# Design review: a minibinder for a Streptomyces asiaticus DUF305 protein

The target, a DUF305 domain-containing protein from Streptomyces asiaticus, or possibly one domain of it: MAKEVYRHDRIHACPASAAAPPSRADVSFAQTMIPHHEQALEMAGLADERASNARIKSLAGQIEKAQDPEIATLKSWLKGWGKPEKASSDEMPGMHHGASGKDAMGGMMSEEDMRKLKAAKGPAFDRAFASMMIDHHKGAISMAKDEKKNGRNAKAKKLADDVVKSQSTEVATLRTLLDQL

The starting design, a 68-residue minibinder: NAEREREIAELLRRIDEYAREFPEPEDRAHFAQLREMIAEGESLVRIPYRLRHRVREKRRRRAARRAQ

Predicted complex (target, then binder):
Amino acid sequence: MAKEVYRHDRIHACPASAAAPPSRADVSFAQTMIPHHEQALEMAGLADERASNARIKSLAGQIEKAQDPEIATLKSWLKGWGKPEKASSDEMPGMHHGASGKDAMGGMMSEEDMRKLKAAKGPAFDRAFASMMIDHHKGAISMAKDEKKNGRNAKAKKLADDVVKSQSTEVATLRTLLDQL
Amino acid sequence: NAEREREIAELLRRIDEYAREFPEPEDRAHFAQLREMIAEGESLVRIPYRLRHRVREKRRRRAARRAQ
Repeated sequence: MAKEVYRHDRIHACPASAAAPPSRADVSFAQTMIPHHEQALEMAGLADERASNARIKSLAGQIEKAQDPEIATLKSWLKGWGKPEKASSDEMPGMHHGASGKDAMGGMMSEEDMRKLKAAKGPAFDRAFASMMIDHHKGAISMAKDEKKNGRNAKAKKLADDVVKSQSTEVATLRTLLDQL
Repeated sequence: NAEREREIAELLRRIDEYAREFPEPEDRAHFAQLREMIAEGESLVRIPYRLRHRVREKRRRRAARRAQ
């Protein structure tokens, strides 16, 4: 069925080119960063009613404001590229969610971590939020550095550069706050 | 699943409540957009954020006008 009609080693004299596809790294970056950012938005949204430290509340709001538009941007790129928001098992038969968000999207909070954060209030929330968000941001920085190195799409690489810069600054702020809590 | 359906129902009720508080056409258009995002399967994390942000902005502007 597929062997005689379409082969990777076959030379095609195709006269027209469609829009150039993104690299695998660009697609992977967008697919992994979306759920990573969505979890950061969820974590930061908890601070409104739970945080007691004013600087924790302020930083959480800044995180929300920065990450919501980035989610929209990443989703728009995947749509424009004709790629799903997540690589499905249908695209990789026999592949499980065994490379779950934790390994594939380093720094993700587990369901248990999120339950503990949701249950915390006051100074306990402030400390847990700062500690968890540091680890979460380090994961985003790592994924963004991989996109800068291996990506081809100029806009995706620019966003990755912005993520490295802004989230590294936020990690430094979170560490300072955590030391004072 | 049932938990997701409950979250959707609660978000829609909140949107209805705020649409009554802010009936101006631009606010109703924004709330209609949030309903469309829900119908299209958008993550339920972003919608509460966008709703909260809009409502706080509108209330802040209203309070500032009353202080004049």

The site is helical and largely acidic. Target Leu41, Ile71 and Ala72 offer a small nonpolar patch among Glu38, Glu42, Asp48, Glu64, Asp68 and the basic Lys75. The starting binder meets this surface with its third helix and the loop leading into it. Both chains have a Glu42. All structures and effects on binding described here are computed, and none has been measured.

## The third helix and its loop

Round 1 changes binder valine 45 to isoleucine and arginine 52 to tyrosine, both in the third helix. Val45 rests against target Leu41 and Glu42, while Arg52 forms a salt bridge with target Glu64. The variant ranks lower than the start. It has no reliable placement on the target, so contacts cannot show whether added bulk or lost charge is responsible.

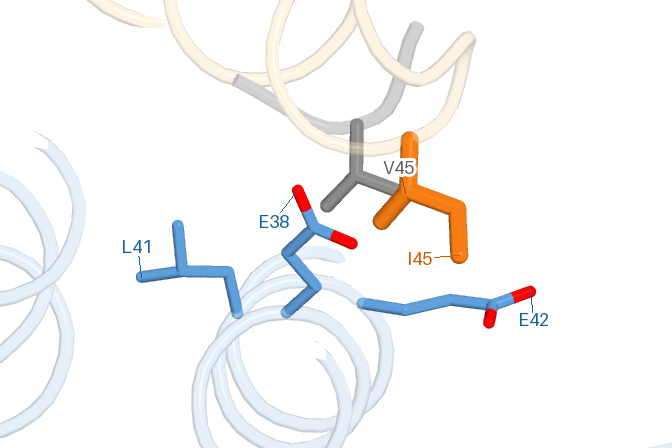
Binder valine 45 to isoleucine near target Glu38, Leu41 and Glu42, with the old side chain gray, the new one orange and target residues blue. The close-ups each come from a single predicted structure, whose polar contacts are dashed; a bond that most other predictions lack is treated as absent in the text.

Round 2 takes binder valine 45 to tyrosine and tyrosine 49 to tryptophan. Both old residues touch target Leu41, with Val45 also meeting target Glu42 and Tyr49 meeting Glu64 and Asp68. The pair is predicted to diminish binding. The complex is uncertain, though the larger rings may be hard to accommodate.

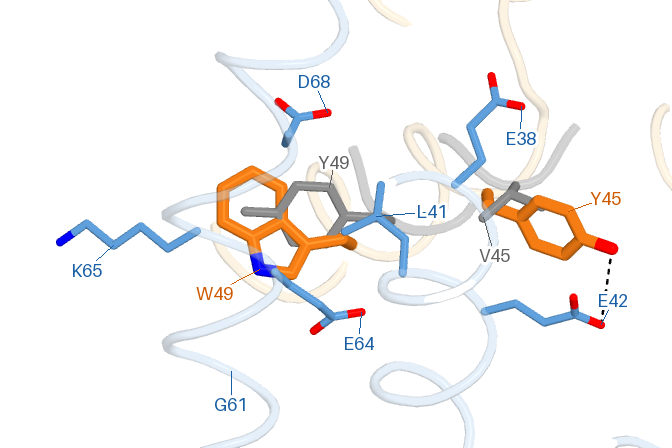
Binder valine 45 to tyrosine and tyrosine 49 to tryptophan, with target residues including Leu41, Glu64 and Asp68.

In round 3, the change is binder glutamate 42 to aspartate, in the loop. The glutamate pairs with target Lys75 while lying near the like-charged Glu38. The ranking stays about level, and the start remains the running best. Asp42 has the same neighbours, which probably preserves the balance of attraction and repulsion.

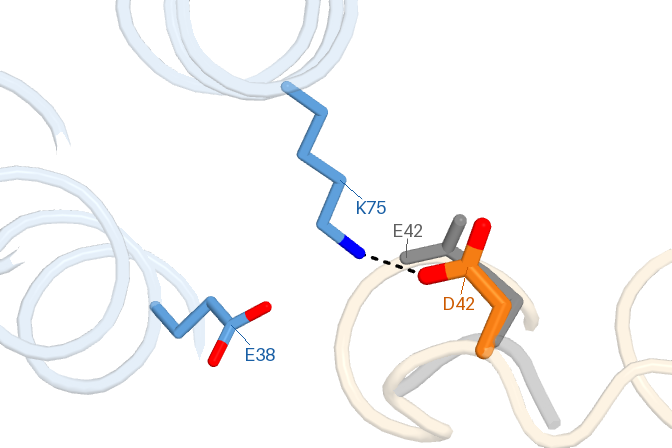
Binder glutamate 42 to aspartate, beside target Glu38 and Lys75.

Round 4 changes binder arginine 56 to phenylalanine, at a third-helix position that bridges to target Asp48. This is expected to hurt. No dependable bound arrangement emerges, but a neutral ring cannot form the salt bridge, which is a plausible cause.

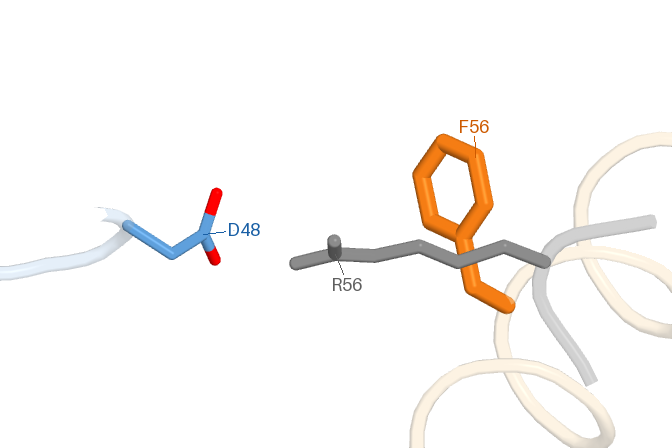
Binder arginine 56 to phenylalanine, with target Asp48.

Round 5 changes binder glutamate 42 to glutamine and serine 43 to threonine. In the loop, Glu42 pairs with target Lys75 and Ser43 lies against target Glu38. By the model, the variant is less likely to bind, so the start still stands. Its position is unresolved, and either the lost charge or the added branch could be at fault.

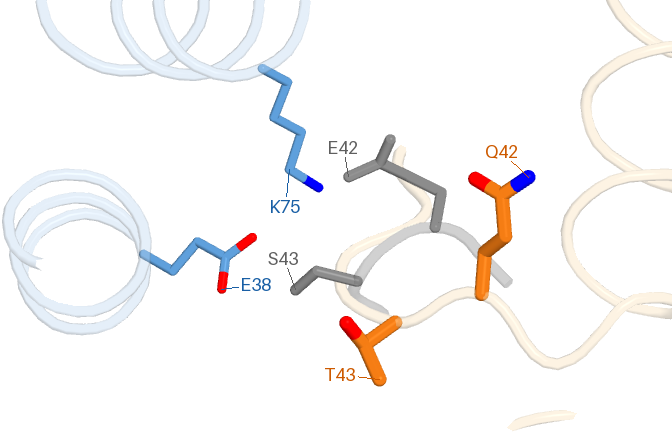
Binder glutamate 42 to glutamine and serine 43 to threonine, overlaid on the earlier design's pose near target Glu38 and Lys75.

## Along the third helix

Round 6 changes binder arginine 50 to glutamine and histidine 53 to aspartate. Arg50 bridges to target Asp68, while His53 has no lasting partner. The modelled interface improves, and both changes enter the running best. Gln50 hydrogen-bonds to Asp68, and Asp53 forms a salt bridge with target Lys65. Reaching a new partner while holding the old one may explain the gain, although neither change is tested alone.

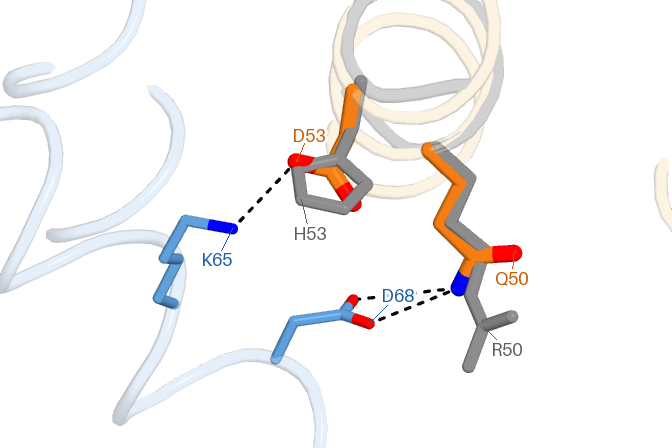
Binder arginine 50 to glutamine and histidine 53 to aspartate, with target Lys65 and Asp68.

Round 7 takes binder proline 48 to serine, at a position with no persistent target contact. The design ranks higher and becomes the running best. Ser48 has no steady partner on the target either, so contacts do not explain the result. Proline inside a helix interrupts backbone hydrogen bonding, and removing it may steady the helix.

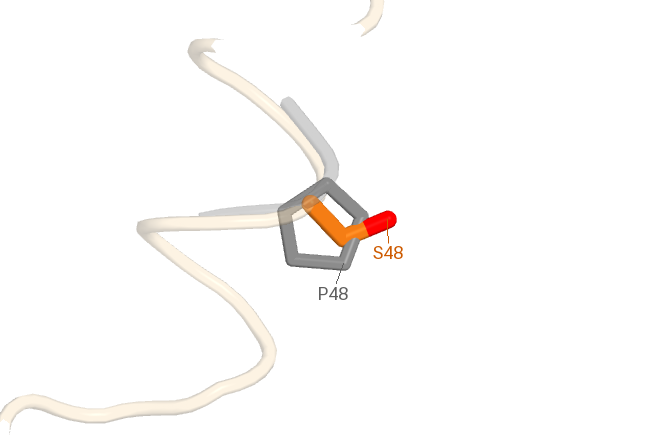
Binder proline 48 to serine, with no target residue near enough to draw.

Round 8 changes binder valine 45 to proline, near the beginning of the third helix, where the valine touches target Leu41 and Glu42. The change is predicted to boost binding greatly and is carried forward. Pro45 keeps both contacts, and binder Arg14 in the first helix gains a salt bridge with target Glu49. Proline often suits the opening turn of a helix, and its rigidity may position the binder so that the first helix also engages.

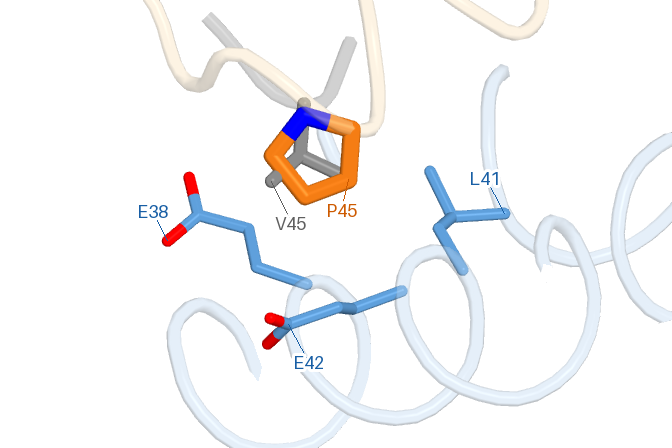
Binder valine 45 to proline, near target Glu38, Leu41 and Glu42.

## The amino-terminal region and the central contacts

Round 9 changes binder arginine 14 to histidine and proline 45 to asparagine. Arg14 pairs with target Glu49, and Pro45 sits on target Leu41 and Glu42. The modelled interface deteriorates sharply, and the binder cannot be placed with confidence. Histidine is shorter than arginine and mostly neutral, while asparagine lacks proline's rigid nonpolar ring, so either could contribute.

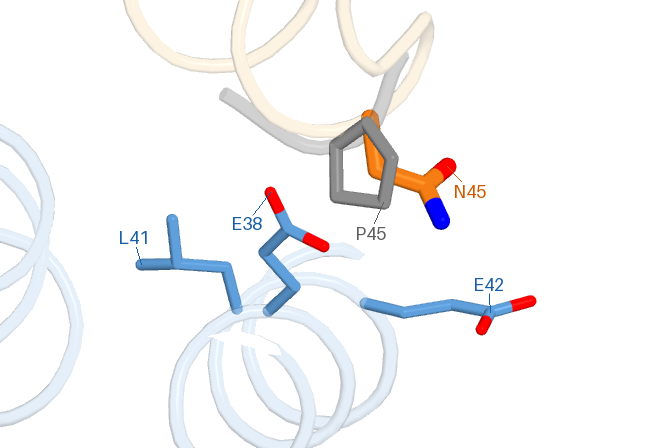
Binder proline 45 to asparagine, with target Glu38, Leu41 and Glu42.

Round 10 combines binder glutamate 42 to aspartate with proline 45 to valine. The glutamate bridges to target Lys75, and the proline meets target Leu41 and Glu42. This variant ranks far lower than the running best. Those contacts survive, but binder Arg14 loses target Glu49 and binder Ser43 leaves target Glu38. Since the aspartate makes little difference in round 3 and the valine undoes round 8, losing the proline is the likelier cause.

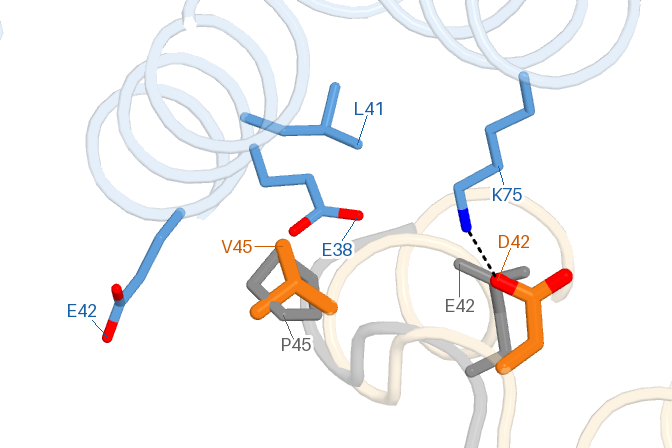
Binder glutamate 42 to aspartate and proline 45 to valine, with target Glu38, Leu41, Glu42 and Lys75.

Round 11 changes binder asparagine 1 to serine, at a chain end with no regular target contact. Predicted binding is essentially unchanged, and Asn1 stays. The serine finds no lasting partner either, consistent with a position outside the interface.

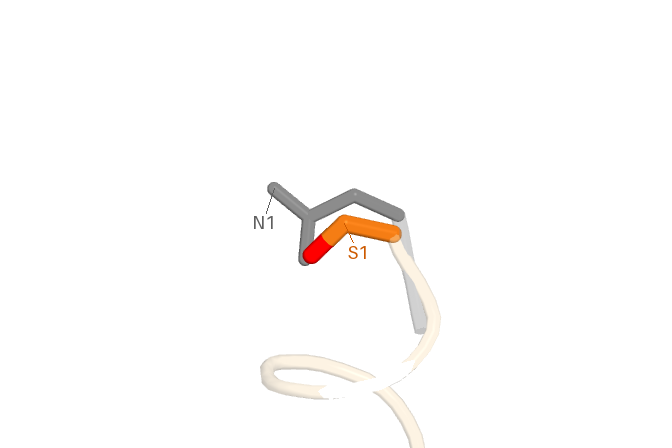
Binder asparagine 1 to serine, with no target residue within drawing distance.

Round 12 changes binder serine 43 to alanine and tyrosine 49 to phenylalanine. Ser43 touches target Glu38, and Tyr49 by now lies across target Glu64, Lys65 and Asp68. Together the changes are expected to help, and both are kept. The new residues retain those partners, and the bridge from binder Asp53 to Lys65, which has lapsed since round 6, returns. Each change removes a hydroxyl, perhaps lowering the cost of shedding water, but their shares cannot be separated.

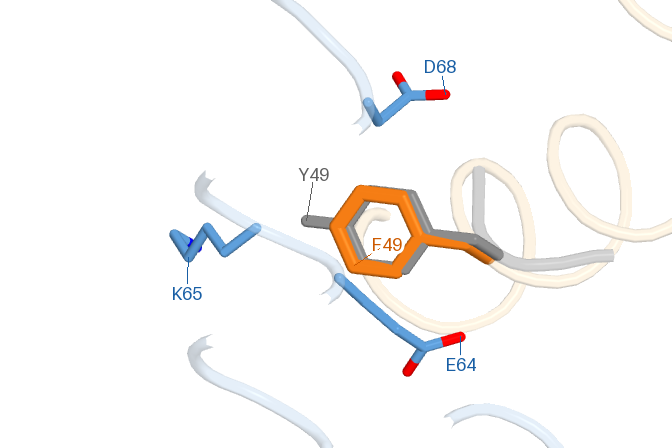
Binder tyrosine 49 to phenylalanine, with target Glu64, Lys65 and Asp68.

Round 13 takes binder proline 45 to asparagine and arginine 52 to asparagine. Pro45 contacts target Leu41 and Glu42, and Arg52 pairs with target Glu64. The result is much less likely to bind, by the model, and gives no trustworthy complex. Loss of the ring, the salt bridge or both could account for this.

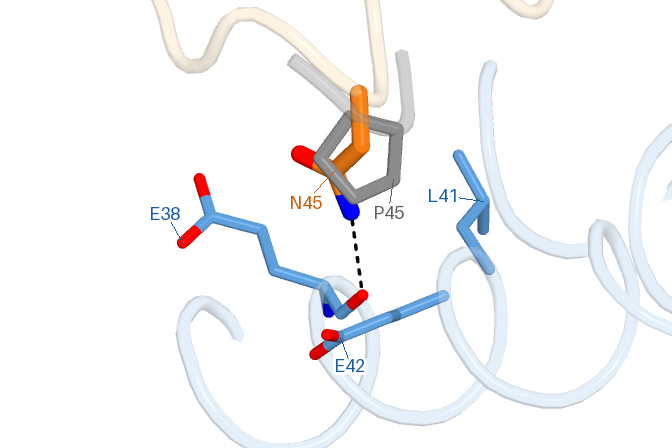
Binder proline 45 to asparagine, beside target Glu38, Leu41 and Glu42.

Round 14 changes binder arginine 14 to lysine and phenylalanine 49 to methionine. Arg14 reaches target Glu49, while Phe49 covers target Glu64, Lys65 and Asp68. The pair is predicted to diminish binding substantially. Lys14 makes no stable contact despite its charge. Met49 keeps Glu64 and Asp68, but neither it nor binder Asp53 holds Lys65. Arginine's reach and the ring's breadth may both matter.

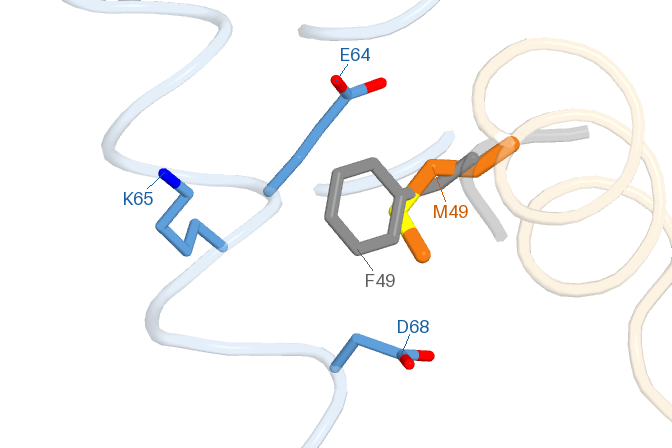
Binder phenylalanine 49 to methionine, near target Glu64, Lys65 and Asp68.

Round 15 changes binder phenylalanine 49 to isoleucine and aspartate 53 to methionine. Both old residues engage target Lys65, and the ring also touches Glu64 and Asp68. The design ranks far lower. Ile49 meets only the two acids, while Met53 leans on Lys65 without a charge to pair with it. As in round 14, a poorer hold on that lysine is a possible reason.

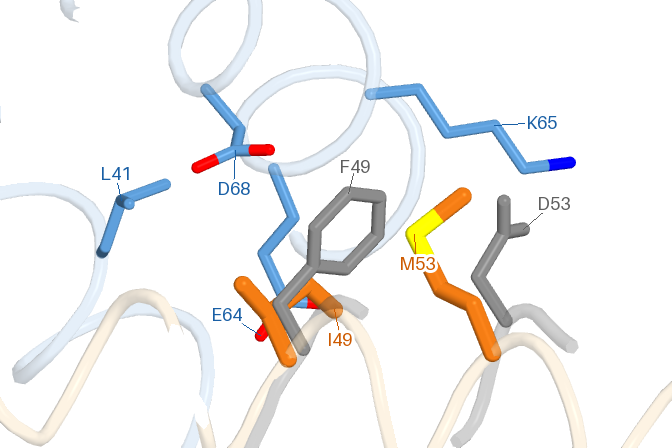
Binder phenylalanine 49 to isoleucine and aspartate 53 to methionine, with target Leu41, Glu64, Lys65 and Asp68.

## Around target Asp68 and Lys75

Round 16 changes binder arginine 46 to methionine in the third helix. The arginine lies against target Leu41 and Ile71, near the like-charged Lys75, and holds target Asp68 by a salt bridge and a hydrogen bond to its backbone. The modelled interface deteriorates severely. Met46 only grazes Leu41 and Asp68, and binder Glu42 is no longer close to target Glu38. Arginine probably fits because its stem covers nonpolar surface while its charged tip anchors it, a tip that methionine lacks.

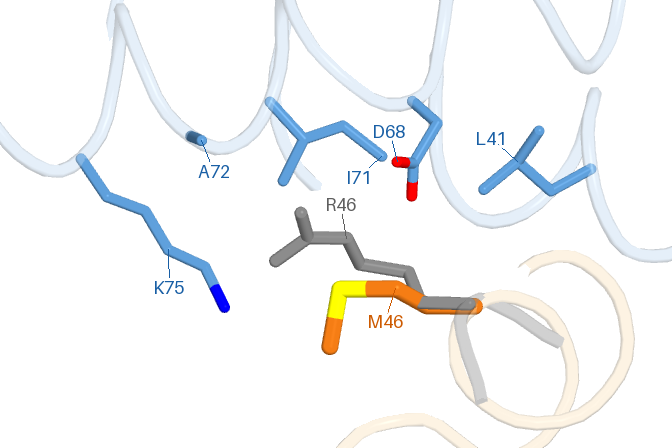
Binder arginine 46 to methionine, with target Leu41, Asp68, Ile71, Ala72 and Lys75.

Round 17 takes binder alanine 43 to leucine, where the loop touches target Glu38. The change is expected to hurt. Leu43 reaches both Glu38 and target Lys75, and binder Pro45 now also touches Glu38. Binder Glu42 moves clear of Glu38, but binder Glu7 comes near target Glu42. The extra bulk may shift the binder, trading one repulsion for another.

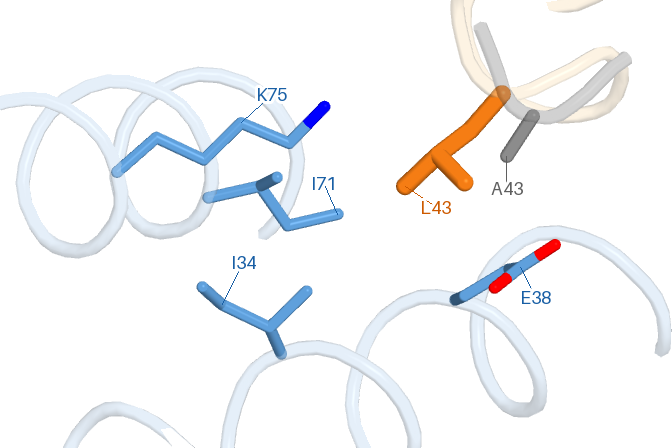
Binder alanine 43 to leucine, among target Ile34, Glu38, Ile71 and Lys75.

Round 18 changes binder glutamate 42 to arginine and glutamine 50 to histidine. The glutamate pairs with target Lys75 close to target Glu38, and Gln50 hydrogen-bonds to target Asp68. By the model, binding becomes far less likely. His50 keeps the hydrogen bond, but Arg42 has no consistent partner. Binder Glu7 gains a bridge to target Lys118 while approaching target Glu42. The lost Lys75 pairing is a plausible cause, though the histidine cannot be ruled out.

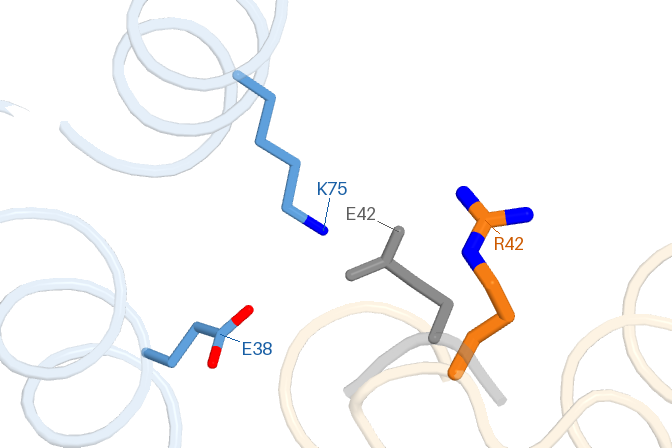
Binder glutamate 42 to arginine, with target Glu38 and Lys75.

## The whole interface

The best design overall comes from round 12 and carries Ala43, Pro45, Ser48, Phe49, Gln50 and Asp53. It ranks far higher than the start. Its interface is confidently predicted and also includes a salt bridge from binder Glu3 to target Lys118.

Its sequence: NAEREREIAELLRRIDEYAREFPEPEDRAHFAQLREMIAEGEALPRISFQLRDRVREKRRRRAARRAQ

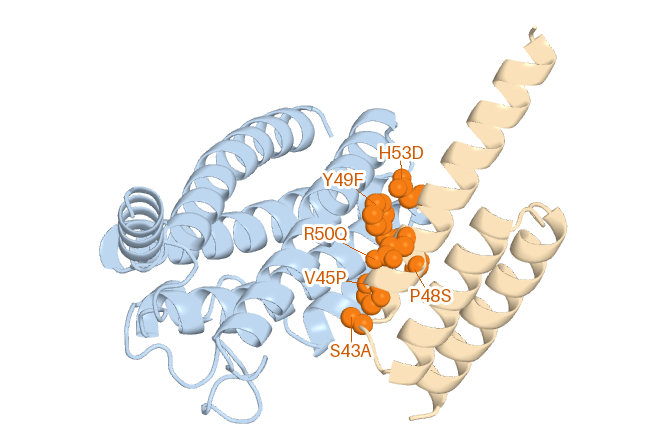
The whole final complex, with the target pale blue, the binder pale orange and side chains that differ from the start as orange spheres.

The predictions favor a binder centred on Pro45, Arg46 and Phe49. Single changes support the first two most clearly: a rigid proline against target Leu41 and Glu42, and an arginine that covers target Leu41 and Ile71 while holding Asp68. Paired changes point to phenylalanine at binder position 49, across target Glu64, Lys65 and Asp68. Binder position 43 does best with a small side chain, and position 48 prefers serine to proline.

Around that centre, the predictions favor complementary charge. Binder Arg14, Arg52 and Arg56 meet target Glu49, Glu64 and Asp48 respectively, while binder Glu42 and Asp53 meet target Lys75 and Lys65. Of these, only Arg56 has its charge removed in isolation. At binder position 50, a neutral hydrogen-bond donor to target Asp68 appears sufficient.

The changes to avoid, by the model, are replacing Pro45, making Arg46 or Arg56 nonpolar, and adding bulk at position 43. With less certainty, the same goes for removing the ring at 49 or the negative charge at binder position 42.